# Interface Mutations in a Nanobody Against a DUF1540 Domain-Containing Protein

The target was a bacterial DUF1540 domain-containing protein.

Target sequence: MAMKIPHVLDCKVKSCSYNKDATCHTMAITIGQGSDPMCDTFTHLPICGGVKEAKTFVGACKMSDCSHNKNLECSAEGVHVAMKHNQPDCLTFLKR

Starting nanobody: QVQLQESGGGLVQAGGSLRLSCAASEHLDSFWALGWFRQAPGKEREFVAAITSIGGPAYYADSVKGRFTISRDNAKRTQYLQMSSLKPEDTAVYYCAAAKGYGYLIDPNDYDYWGQGTQVTVSS

The two are predicted to dock like this:
């Protein structure tokens, strides 16, 4: 039985090197830094990063207090990432 | 200027079903997120369900997963909360909400527009 892939449905973090047209183009992201549901894969370099055909998903999630977190993996079908509180956060975070 | 109006609340027996409606004064695609929250007497307003305009899955609080379904009808400018297998603990005023800006789906402070609320009472 196939598990649902936790795709990054959109990302509004325009300053990220992996972002093009509100879409992430790296292969996978990690969510969580300290207590914040921050995209830990965020990169701001003067390079157009990523792979055009990438279907970015959440590859790991450190937010153990998120209801979607199962064994440090995301069980949500999809996530939304945008700037909140001046950081690139997973807006789908659902505190237990 | 945005107006949201809930309907469909009422008294229902435990195990029963209700469908709540929330009519909007604008096309639903003008909002980034549409949500439902509830508030029981003496408690804080809590997240129930949300859906975003770009499609994808609906999101649910753990307490309602598998029993409630959020949906929308763009032609009618209406979002719905189908509630099944209702429990007395579901008794609350239910509010629909909408956000134009990005924010946490579960945080009521991130929703810009609110309905007036509709009472749902689940008798044992």
């Amino acid at each position: 039985m196939a598990m649902k892939i936790p795709h990054v449905l959109d990302c509004k973090v325009k300053s990220c090197s992996y972002n093009k047209d509100a879409t992430c183009h790296t292969m996978a992201i990690t969510i969580g830094q300290g207590s914040d549901p921050m995209c830990d894969t965020f990169t701001h370099l003067p390079i157009c990063g990523g792979v055009k055909e990438a279907k970015t998903f959440v590859g790991a999630c450190k937010m153990s207090d998120c209801s979607h977190n199962k064994n440090l993996e995301c069980s949500a079908e999809g996530v939304h990432v945008a700037m909140k509180h001046n950081q690139p956060d997973c807006l789908t975070f659902l505190k237990r | 200027q945005v107006q949201l109006q809930e309907s469909g609340g009422g008294l229902v027996q435990a195990g029963g079903s209700l469908r709540l409606s929330c009519a909007a004064s604008e096309h639903l695609d003008s909002f980034w997120a549409l949500g439902w929250f509830r508030q029981a007497p003496g408690k804080e307003r809590e997240f129930v369900a949300a859906i975003t305009s770009i499609g994808g899955p609906a999101y649910y609080a753990d307490s309602v997963k598998g029993r409630f379904t959020i949906s929308r009808d763009n032609a009618k400018r209406t979002q719905y909360l189908q509630m099944s297998s209702l429990k007395p603990e579901d008794t609350a005023v239910y509010y629909c909400a909408a956000a134009k800006g990005y924010g946490y789906l579960i945080d009521p402070n991130d929703y810009d527009y609110w309905g007036q609320g509709t009472q749902v009472t689940v008798s044992s």

All structures and outcomes described here were computed; none of the binding was measured in an assay.

## The CDR2 loop and its neighbours

The first design carried Gly56 to Asp, a single mutation in CDR2 (binder residues are counted sequentially along the chain). Gly56 made only light contact with the target's Leu9. The variant was predicted to bind about as strongly as the starting nanobody, which remained the best design so far. Asp56 still only grazed Leu9, while Tyr104 in CDR3 gained a contact with target Pro37. The new charge probably mattered little because position 56 had so little contact to alter.

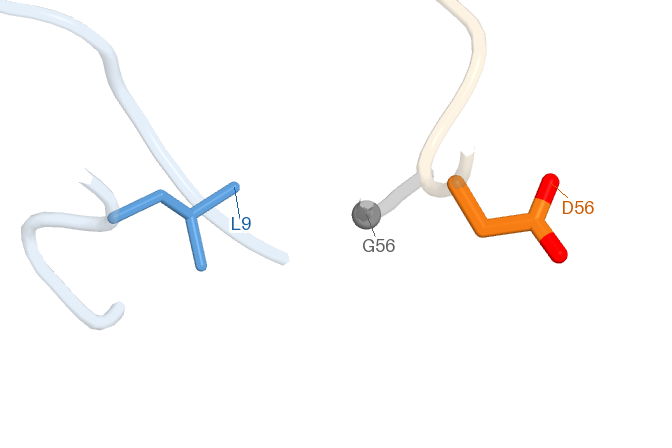
Close-up of Gly56 to Asp beside target Leu9, with the old side chain in gray, the new one in orange and the target in blue. Only one of the repeated predictions is pictured each time, with dashes for its possible hydrogen bonds; some don't hold up in repeat predictions, and the text doesn't count them.

The next design combined Thr52 to Lys and Ile54 to Leu in CDR2 with Tyr102 to Phe in CDR3. Thr52 had hydrogen-bonded to the target's His80 and packed against it, Ile54 had covered Leu9, Asp10 and His80, and Tyr102 had rested on Lys12 and Ala82. The interaction with the target was predicted to be greatly weakened, and the design was set aside. The model could not place the variant reliably, so it showed no new contacts. Putting a long, charged lysine where a small threonine had met His80 may have contributed, but the three mutations cannot be separated.

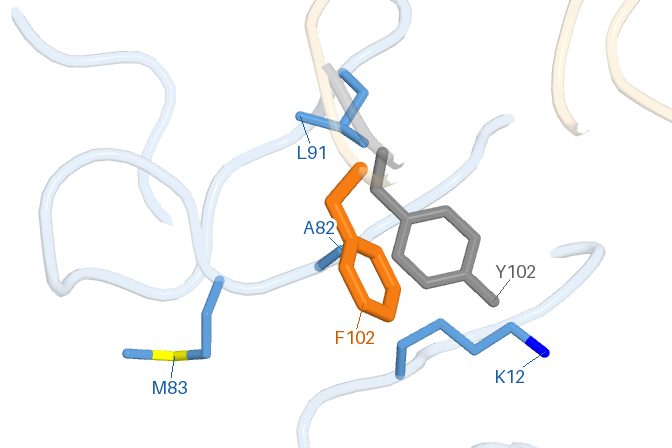
Close-up of Tyr102 to Phe, laid onto the earlier design's pose, with target Lys12, Ala82, Met83 and Leu91.

Another design brought together Trp32 to Phe in CDR1, Ala58 to Ser in CDR2 and Tyr102 to Asp in CDR3. Trp32 had packed against target His80 and Leu91, Ala58 had no steady contact, and Tyr102 had lain on Lys12 and Ala82. With these mutations, the binder was expected to rank clearly above the starting nanobody, and it became the best design so far. Phe32 kept both of the tryptophan's contacts, and Ser58 lightly touched Glu77. Asp102 formed a salt bridge with Lys12 and also reached Leu91, although it sat near the like-charged Asp10. Elsewhere, Tyr59 shifted its packing from His80 to His68, and Asp62 lost its hydrogen bond to Ser67. The opposite charges of Asp102 and Lys12 offer a plausible reason for the gain, though not an isolated one.

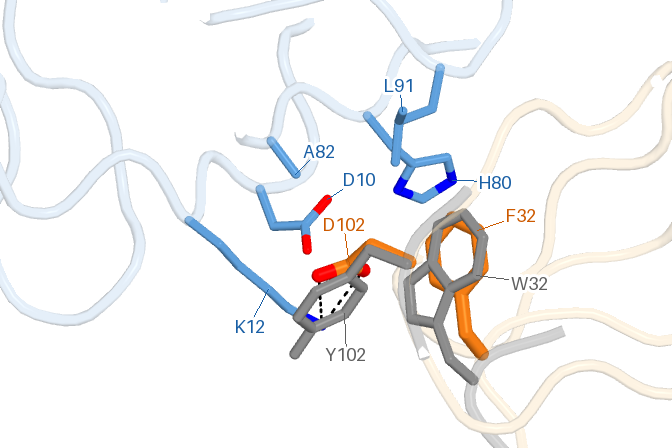
Close-up of Trp32 to Phe and Tyr102 to Asp, with target Asp10, Lys12, His80, Ala82 and Leu91.

Pro57 to Gly and Tyr59 to Gln followed, both in CDR2. Pro57 had packed against target Leu9 and Glu77. Tyr59 had lain against His68 and Thr92, and its side chain had hydrogen-bonded to the backbone of Gly78. Together the two mutations were predicted to weaken binding severely, so the best design so far was kept. No trustworthy placement emerged for either new residue. Both changes removed nonpolar surface, which may explain the loss without showing which mattered more.

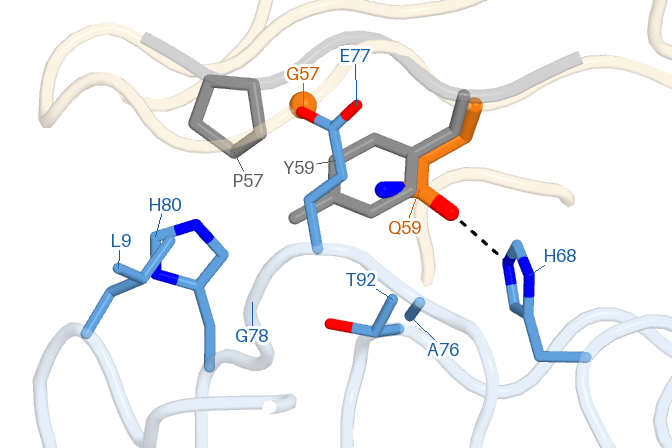
Close-up of Pro57 to Gly and Tyr59 to Gln, with target Leu9, His68, Ala76, Glu77, Gly78, His80 and Thr92.

## CDR3 against the Leu91 to Leu94 stretch

Two CDR3 mutations came next, Tyr104 to Phe and Ile106 to Gly. Tyr104 had packed against the target's Lys84, His85, Asp89 and Leu91 and hydrogen-bonded to Asp89, while Ile106 had packed against Leu94. The model predicted a clearly stronger interface, and this became the best design so far. Phe104 gave up the hydrogen bond but lay against Pro37, Lys84, Asp89, Cys90, Leu91 and Phe93. Gly106 kept only a slight touch on Leu94, and Asp102 was no longer close to Asp10. The phenylalanine's wider nonpolar contact may have outweighed the lost hydrogen bond, but the share due to Gly106 is unknown.

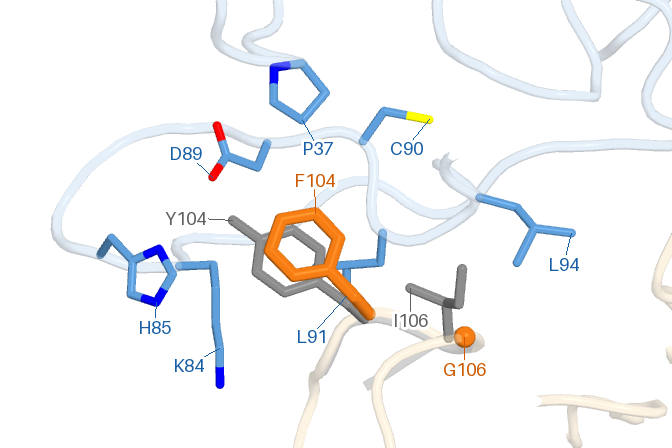
Close-up of Tyr104 to Phe and Ile106 to Gly, with target Pro37, Lys84, His85, Asp89, Cys90, Leu91 and Leu94.

Leu105 to Ile was then tried alone. Leu105 had met the target through a backbone-to-backbone hydrogen bond with Leu91. Predicted binding strength for this variant was plainly higher than for the best design so far, whose place it took. Ile105 kept the backbone bond and added side-chain packing against Thr92 and Leu94, while the backbone of Ser58 gained a hydrogen bond to Glu77. Leucine and isoleucine are equally large and greasy, so the different branching of isoleucine probably accounts for the better fit.

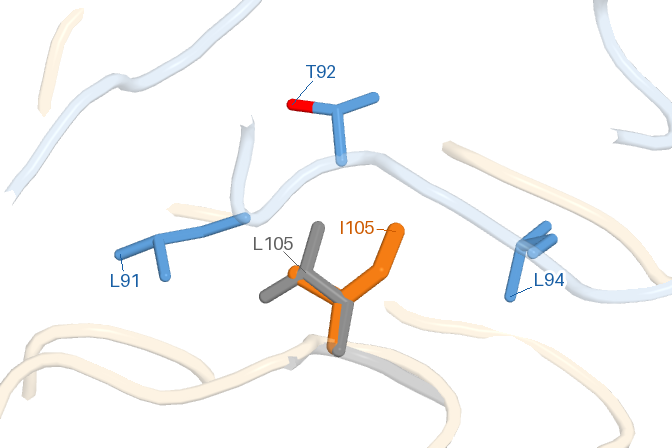
Close-up of Leu105 to Ile, with target Leu91, Thr92 and Leu94.

The same loop then received Gly103 to Asp, Phe104 to Tyr and Gly106 to Pro. Gly103 had brushed the target's Lys84 and Leu91, Phe104 had made the broad contact described above, and Gly106 had touched Leu94 lightly. The variant was predicted to engage the target far less strongly than the best design so far, which stood. The modelled complex was too uncertain to yield contacts. Replacing two small, flexible glycines, one of them with rigid proline, may have disturbed the loop, but no single mutation can be blamed.

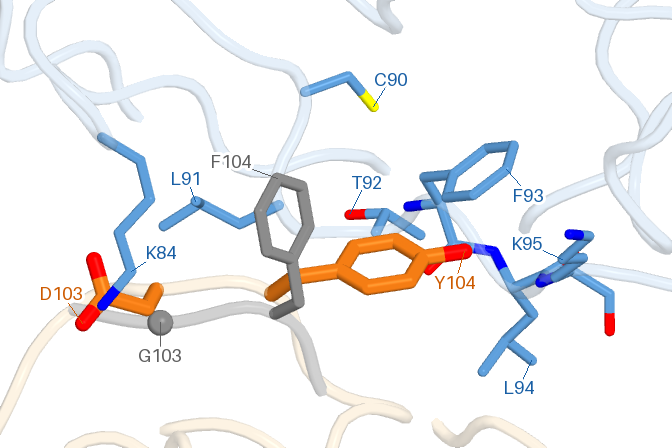
Close-up of Gly103 to Asp and Phe104 to Tyr, laid onto the earlier design's pose, with target Lys84, Cys90, Leu91, Thr92, Phe93, Leu94 and Lys95.

## Position 59 beside His68 and Gly78

Tyr59 to Thr was a lone CDR2 mutation. Tyr59 had packed against target His68 and Thr92, and its side chain had hydrogen-bonded to the backbone of Gly78. The interaction with the target was predicted to be much weaker, and the mutation was not carried forward. Thr59 only skimmed His68 and Leu94. Ile54 lost Leu9, the backbone of Ser58 lost its bond to Glu77, and Ile105 exchanged Thr92 for Leu91. Threonine is probably too small to replace the tyrosine's broad aromatic surface.

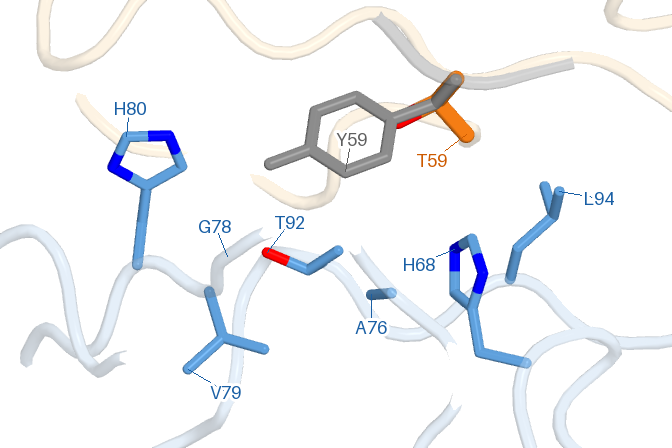
Close-up of Tyr59 to Thr, with target His68, Ala76, Gly78, Val79, His80, Thr92 and Leu94.

## Combinations across the three loops

One design joined Phe32 to Gln, Thr52 to Leu and Asp102 to Glu. Phe32 had packed against the target's His80 and Leu91, Thr52 had bonded to and packed against His80, and Asp102 had held Lys12 by a salt bridge while touching Ala82 and Leu91. With these mutations, the binder was expected to rank plainly below the best design so far, which was retained. Gln32 hydrogen-bonded to Lys12 but lost its predecessor's packing, and Leu52 kept only the packing against His80. Glu102 preserved the salt bridge and gained a backbone hydrogen bond to Lys84, but lost Leu91. Tyr59 gained contact with His80, while Ile54 lost Leu9 and Ser58 lost Glu77. Swapping an aromatic residue for a polar one at position 32 may have been part of the cost.

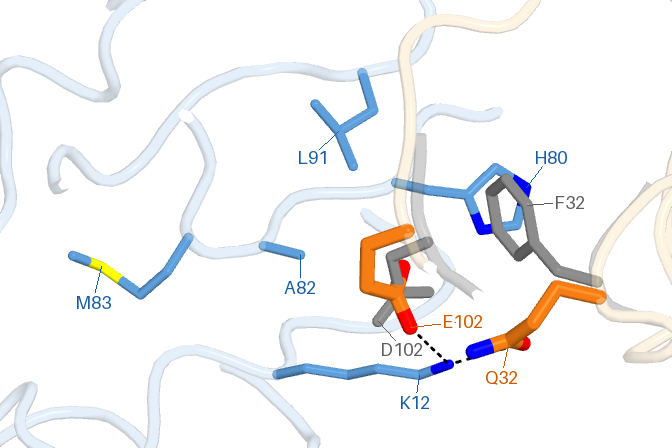
Close-up of Phe32 to Gln and Asp102 to Glu, with target Lys12, His80, Ala82, Met83 and Leu91.

Ile54 to Val, Ser58 to Ala and Phe104 to Tyr were combined next. Ile54 had covered target Leu9, Asp10 and His80, the backbone of Ser58 had bonded to Glu77, and Phe104 had spread from Pro37 to Phe93. This combination was predicted to weaken binding plainly, and the best design so far did not change. The smaller Val54 lost Leu9, and Ala58 had no steady contact. Tyr104 regained a hydrogen bond to Asp89 and touched His85 but lost Phe93, while Ile105 lost Leu94. The restored hydrogen bond apparently did not make up for the contacts lost around it.

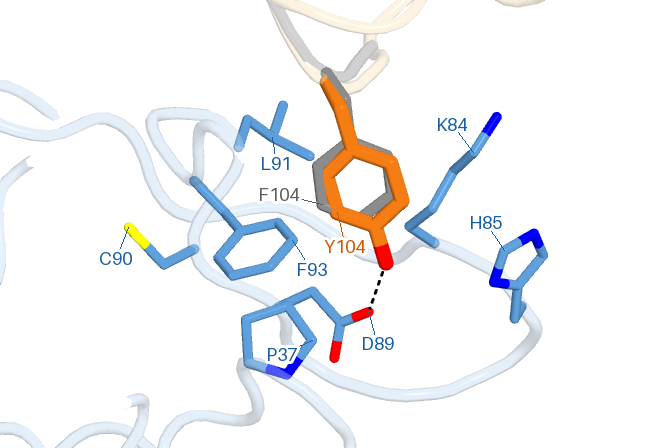
Close-up of Phe104 to Tyr, with target Pro37, Lys84, His85, Asp89, Cys90, Leu91 and Phe93.

Charge changed at three positions in Phe32 to Glu, Asp102 to Thr and Asp110 to Arg. Phe32 had packed against target His80 and Leu91, whereas Asp102 and Asp110 had formed salt bridges with Lys12 and Lys84. The model predicted a drastically weaker interface, and the design was dropped. It offered no dependable contacts for the new residues. Removing one negative partner of a target lysine and putting a positive arginine in place of the other is a likely source of trouble.

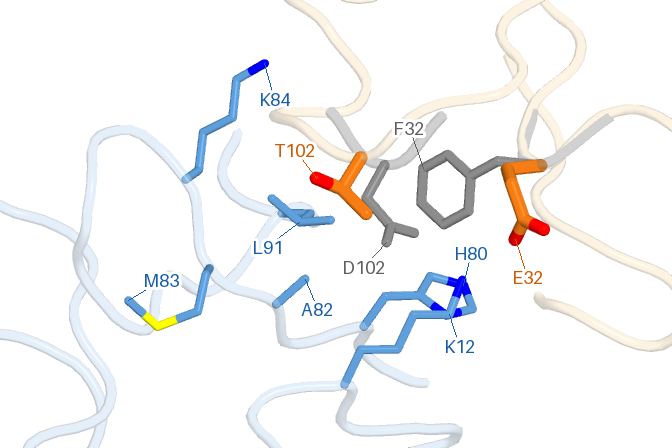
Close-up of Phe32 to Glu and Asp102 to Thr, laid onto the earlier design's pose, with target Lys12, His80, Ala82, Met83, Lys84 and Leu91.

Ile54 to Thr, Tyr59 to Lys and Gly106 to Leu formed the next set. Ile54 had lain on target Leu9, Asp10 and His80, Tyr59 had held His68, Thr92 and the backbone of Gly78, and Gly106 had lightly touched Leu94. Predicted binding strength was far lower than for the best design so far, which was kept. The variant's pose could not be trusted. Losing the aromatic ring at position 59 may again have hurt, though the other two mutations could have contributed.

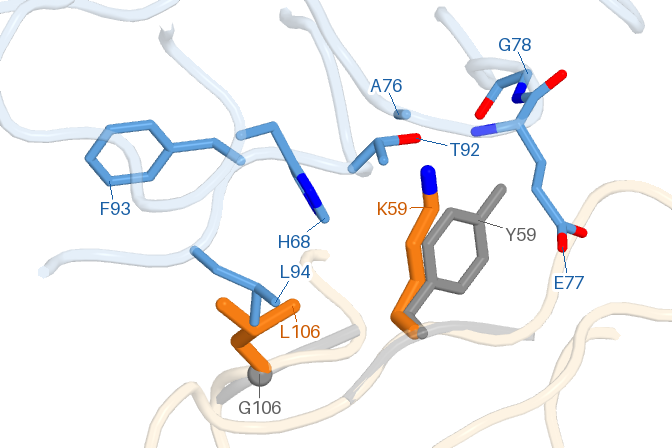
Close-up of Tyr59 to Lys and Gly106 to Leu, laid onto the earlier design's pose, with target His68, Ala76, Glu77, Gly78, Thr92, Phe93 and Leu94.

Ser58 to Gly, Phe104 to Met and Ile105 to Gly were introduced together. The backbone of Ser58 had bonded to target Glu77, Phe104 had packed broadly from Pro37 to Phe93, and Ile105 had joined its backbone bond with Leu91 to packing against Thr92 and Leu94. The variant was predicted to engage the target far less strongly than the best design so far, and was abandoned. Its modelled placement was unreliable. Glycine has no side chain with which to replace the packing of Ile105, a probable but unisolated factor.

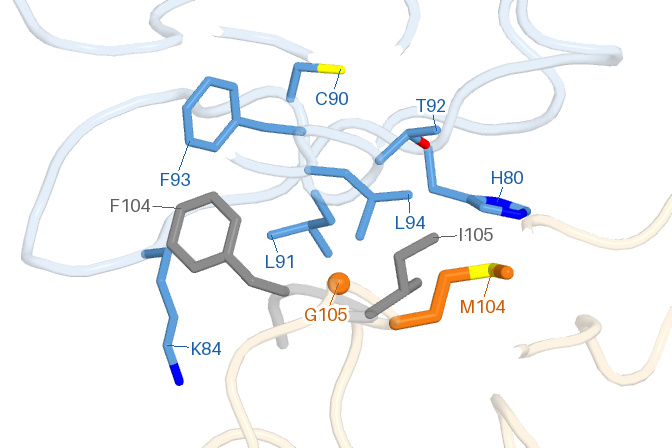
Close-up of Phe104 to Met and Ile105 to Gly, laid onto the earlier design's pose, with target His80, Lys84, Cys90, Leu91, Thr92, Phe93 and Leu94.

A further combination held Ser58 to Asn, Phe104 to Tyr and Gly106 to Ser. Ser58 had bonded through its backbone to target Glu77, Phe104 had packed against residues including Cys90 and Phe93, and Gly106 had grazed Leu94. The interaction was predicted to be severely weakened, leaving the best design so far in place. Asn58 found no steady contact. Tyr104 bonded to Asp89 but lost Cys90 and Phe93, while Ser106 hydrogen-bonded to the backbone of Phe93 and packed against Leu94. Tyr59 gained His80, Phe32 lost it, and Ile105 exchanged Thr92 and Leu94 for Leu91. Given the several contacts gained, the contacts alone do not explain so large a drop.

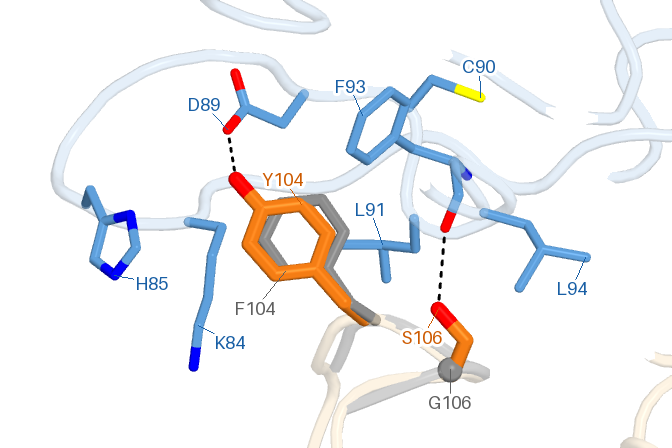
Close-up of Phe104 to Tyr and Gly106 to Ser, with target Lys84, His85, Asp89, Cys90, Leu91, Phe93 and Leu94.

## Position 59 and the end of CDR3

Tyr59 to Leu was tested alone. The tyrosine had packed against target His68 and Thr92 and bonded to the backbone of Gly78. With leucine, the binder was expected to rank far below the best design so far, and the mutation was rejected. Leu59 kept only Thr92. Ser58 lost its bond to Glu77, and Ile105 lost Thr92 and Leu94. Leucine is nonpolar but has neither an aromatic ring nor a hydroxyl group, so it probably could not fill both of the tyrosine's roles.

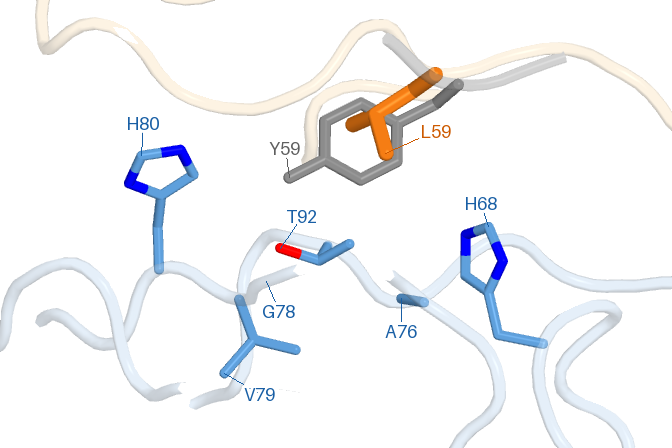
Close-up of Tyr59 to Leu, with target His68, Ala76, Gly78, Val79, His80 and Thr92.

Ile105 to Val and Gly106 to Ile came as a pair. Ile105 had combined its backbone bond to target Leu91 with packing against Thr92 and Leu94, and Gly106 had touched Leu94 lightly. Together they were predicted to weaken binding greatly, so neither was carried forward. The model settled on no reliable arrangement. The bulk added at position 106 may have crowded the loop, but the slightly smaller valine cannot be ruled out as a cause.

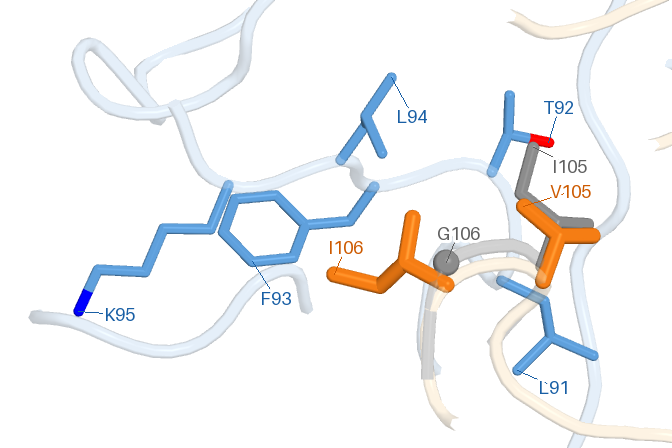
Close-up of Ile105 to Val and Gly106 to Ile, with target Leu91, Thr92, Phe93, Leu94 and Lys95.

## The complete interface

The best design overall was the one completed by Leu105 to Ile. It also carried Trp32 to Phe, Ala58 to Ser, Tyr102 to Asp, Tyr104 to Phe and Ile106 to Gly, and was predicted to bind far more strongly than the starting nanobody.

Final nanobody: QVQLQESGGGLVQAGGSLRLSCAASEHLDSFFALGWFRQAPGKEREFVAAITSIGGPSYYADSVKGRFTISRDNAKRTQYLQMSSLKPEDTAVYYCAAAKGDGFIGDPNDYDYWGQGTQVTVSS

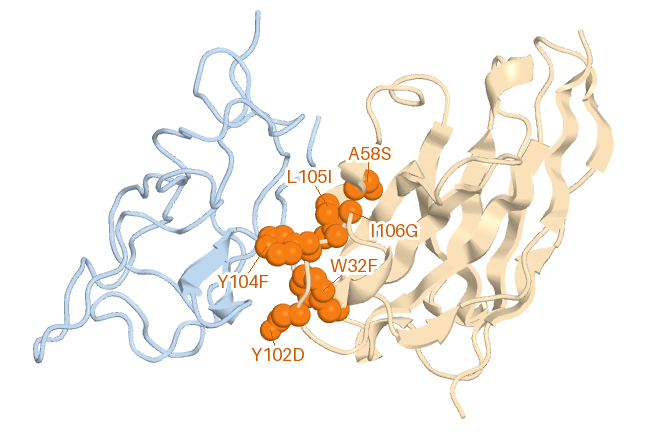
The whole final complex, with the target in pale blue, the binder in pale orange and the side chains that differ from the start as orange spheres.

## What this target wants from a binder

The predictions most clearly favored tyrosine at position 59, where it packed against target His68 and Thr92 and bonded to the backbone of Gly78. Threonine and leucine each failed there alone, and glutamine and lysine failed in company; phenylalanine was not tried. Isoleucine at position 105 was favored over leucine in a direct comparison, packing against Thr92 and Leu94. Valine and glycine fared poorly there, but only alongside other mutations.

The remaining lessons come from combinations and are less certain. Phenylalanine appeared to suit position 104, next to Leu91 and Phe93, and position 32, next to His80 and Leu91. Glycine at position 106 belonged to the best design, and every larger residue tried there accompanied a large predicted loss. In CDR2, Thr52, Ile54, Pro57 and Ser58 were best left in place, whereas position 56 tolerated aspartate.

Aspartates at positions 102 and 110 matched the target's Lys12 and Lys84. The predictions therefore favored keeping negative charge opposite these lysines and avoiding positive charge there. They also advised against trading broad nonpolar contact for an extra hydrogen bond, since designs that did so at position 104 ranked lower, though always with other mutations present.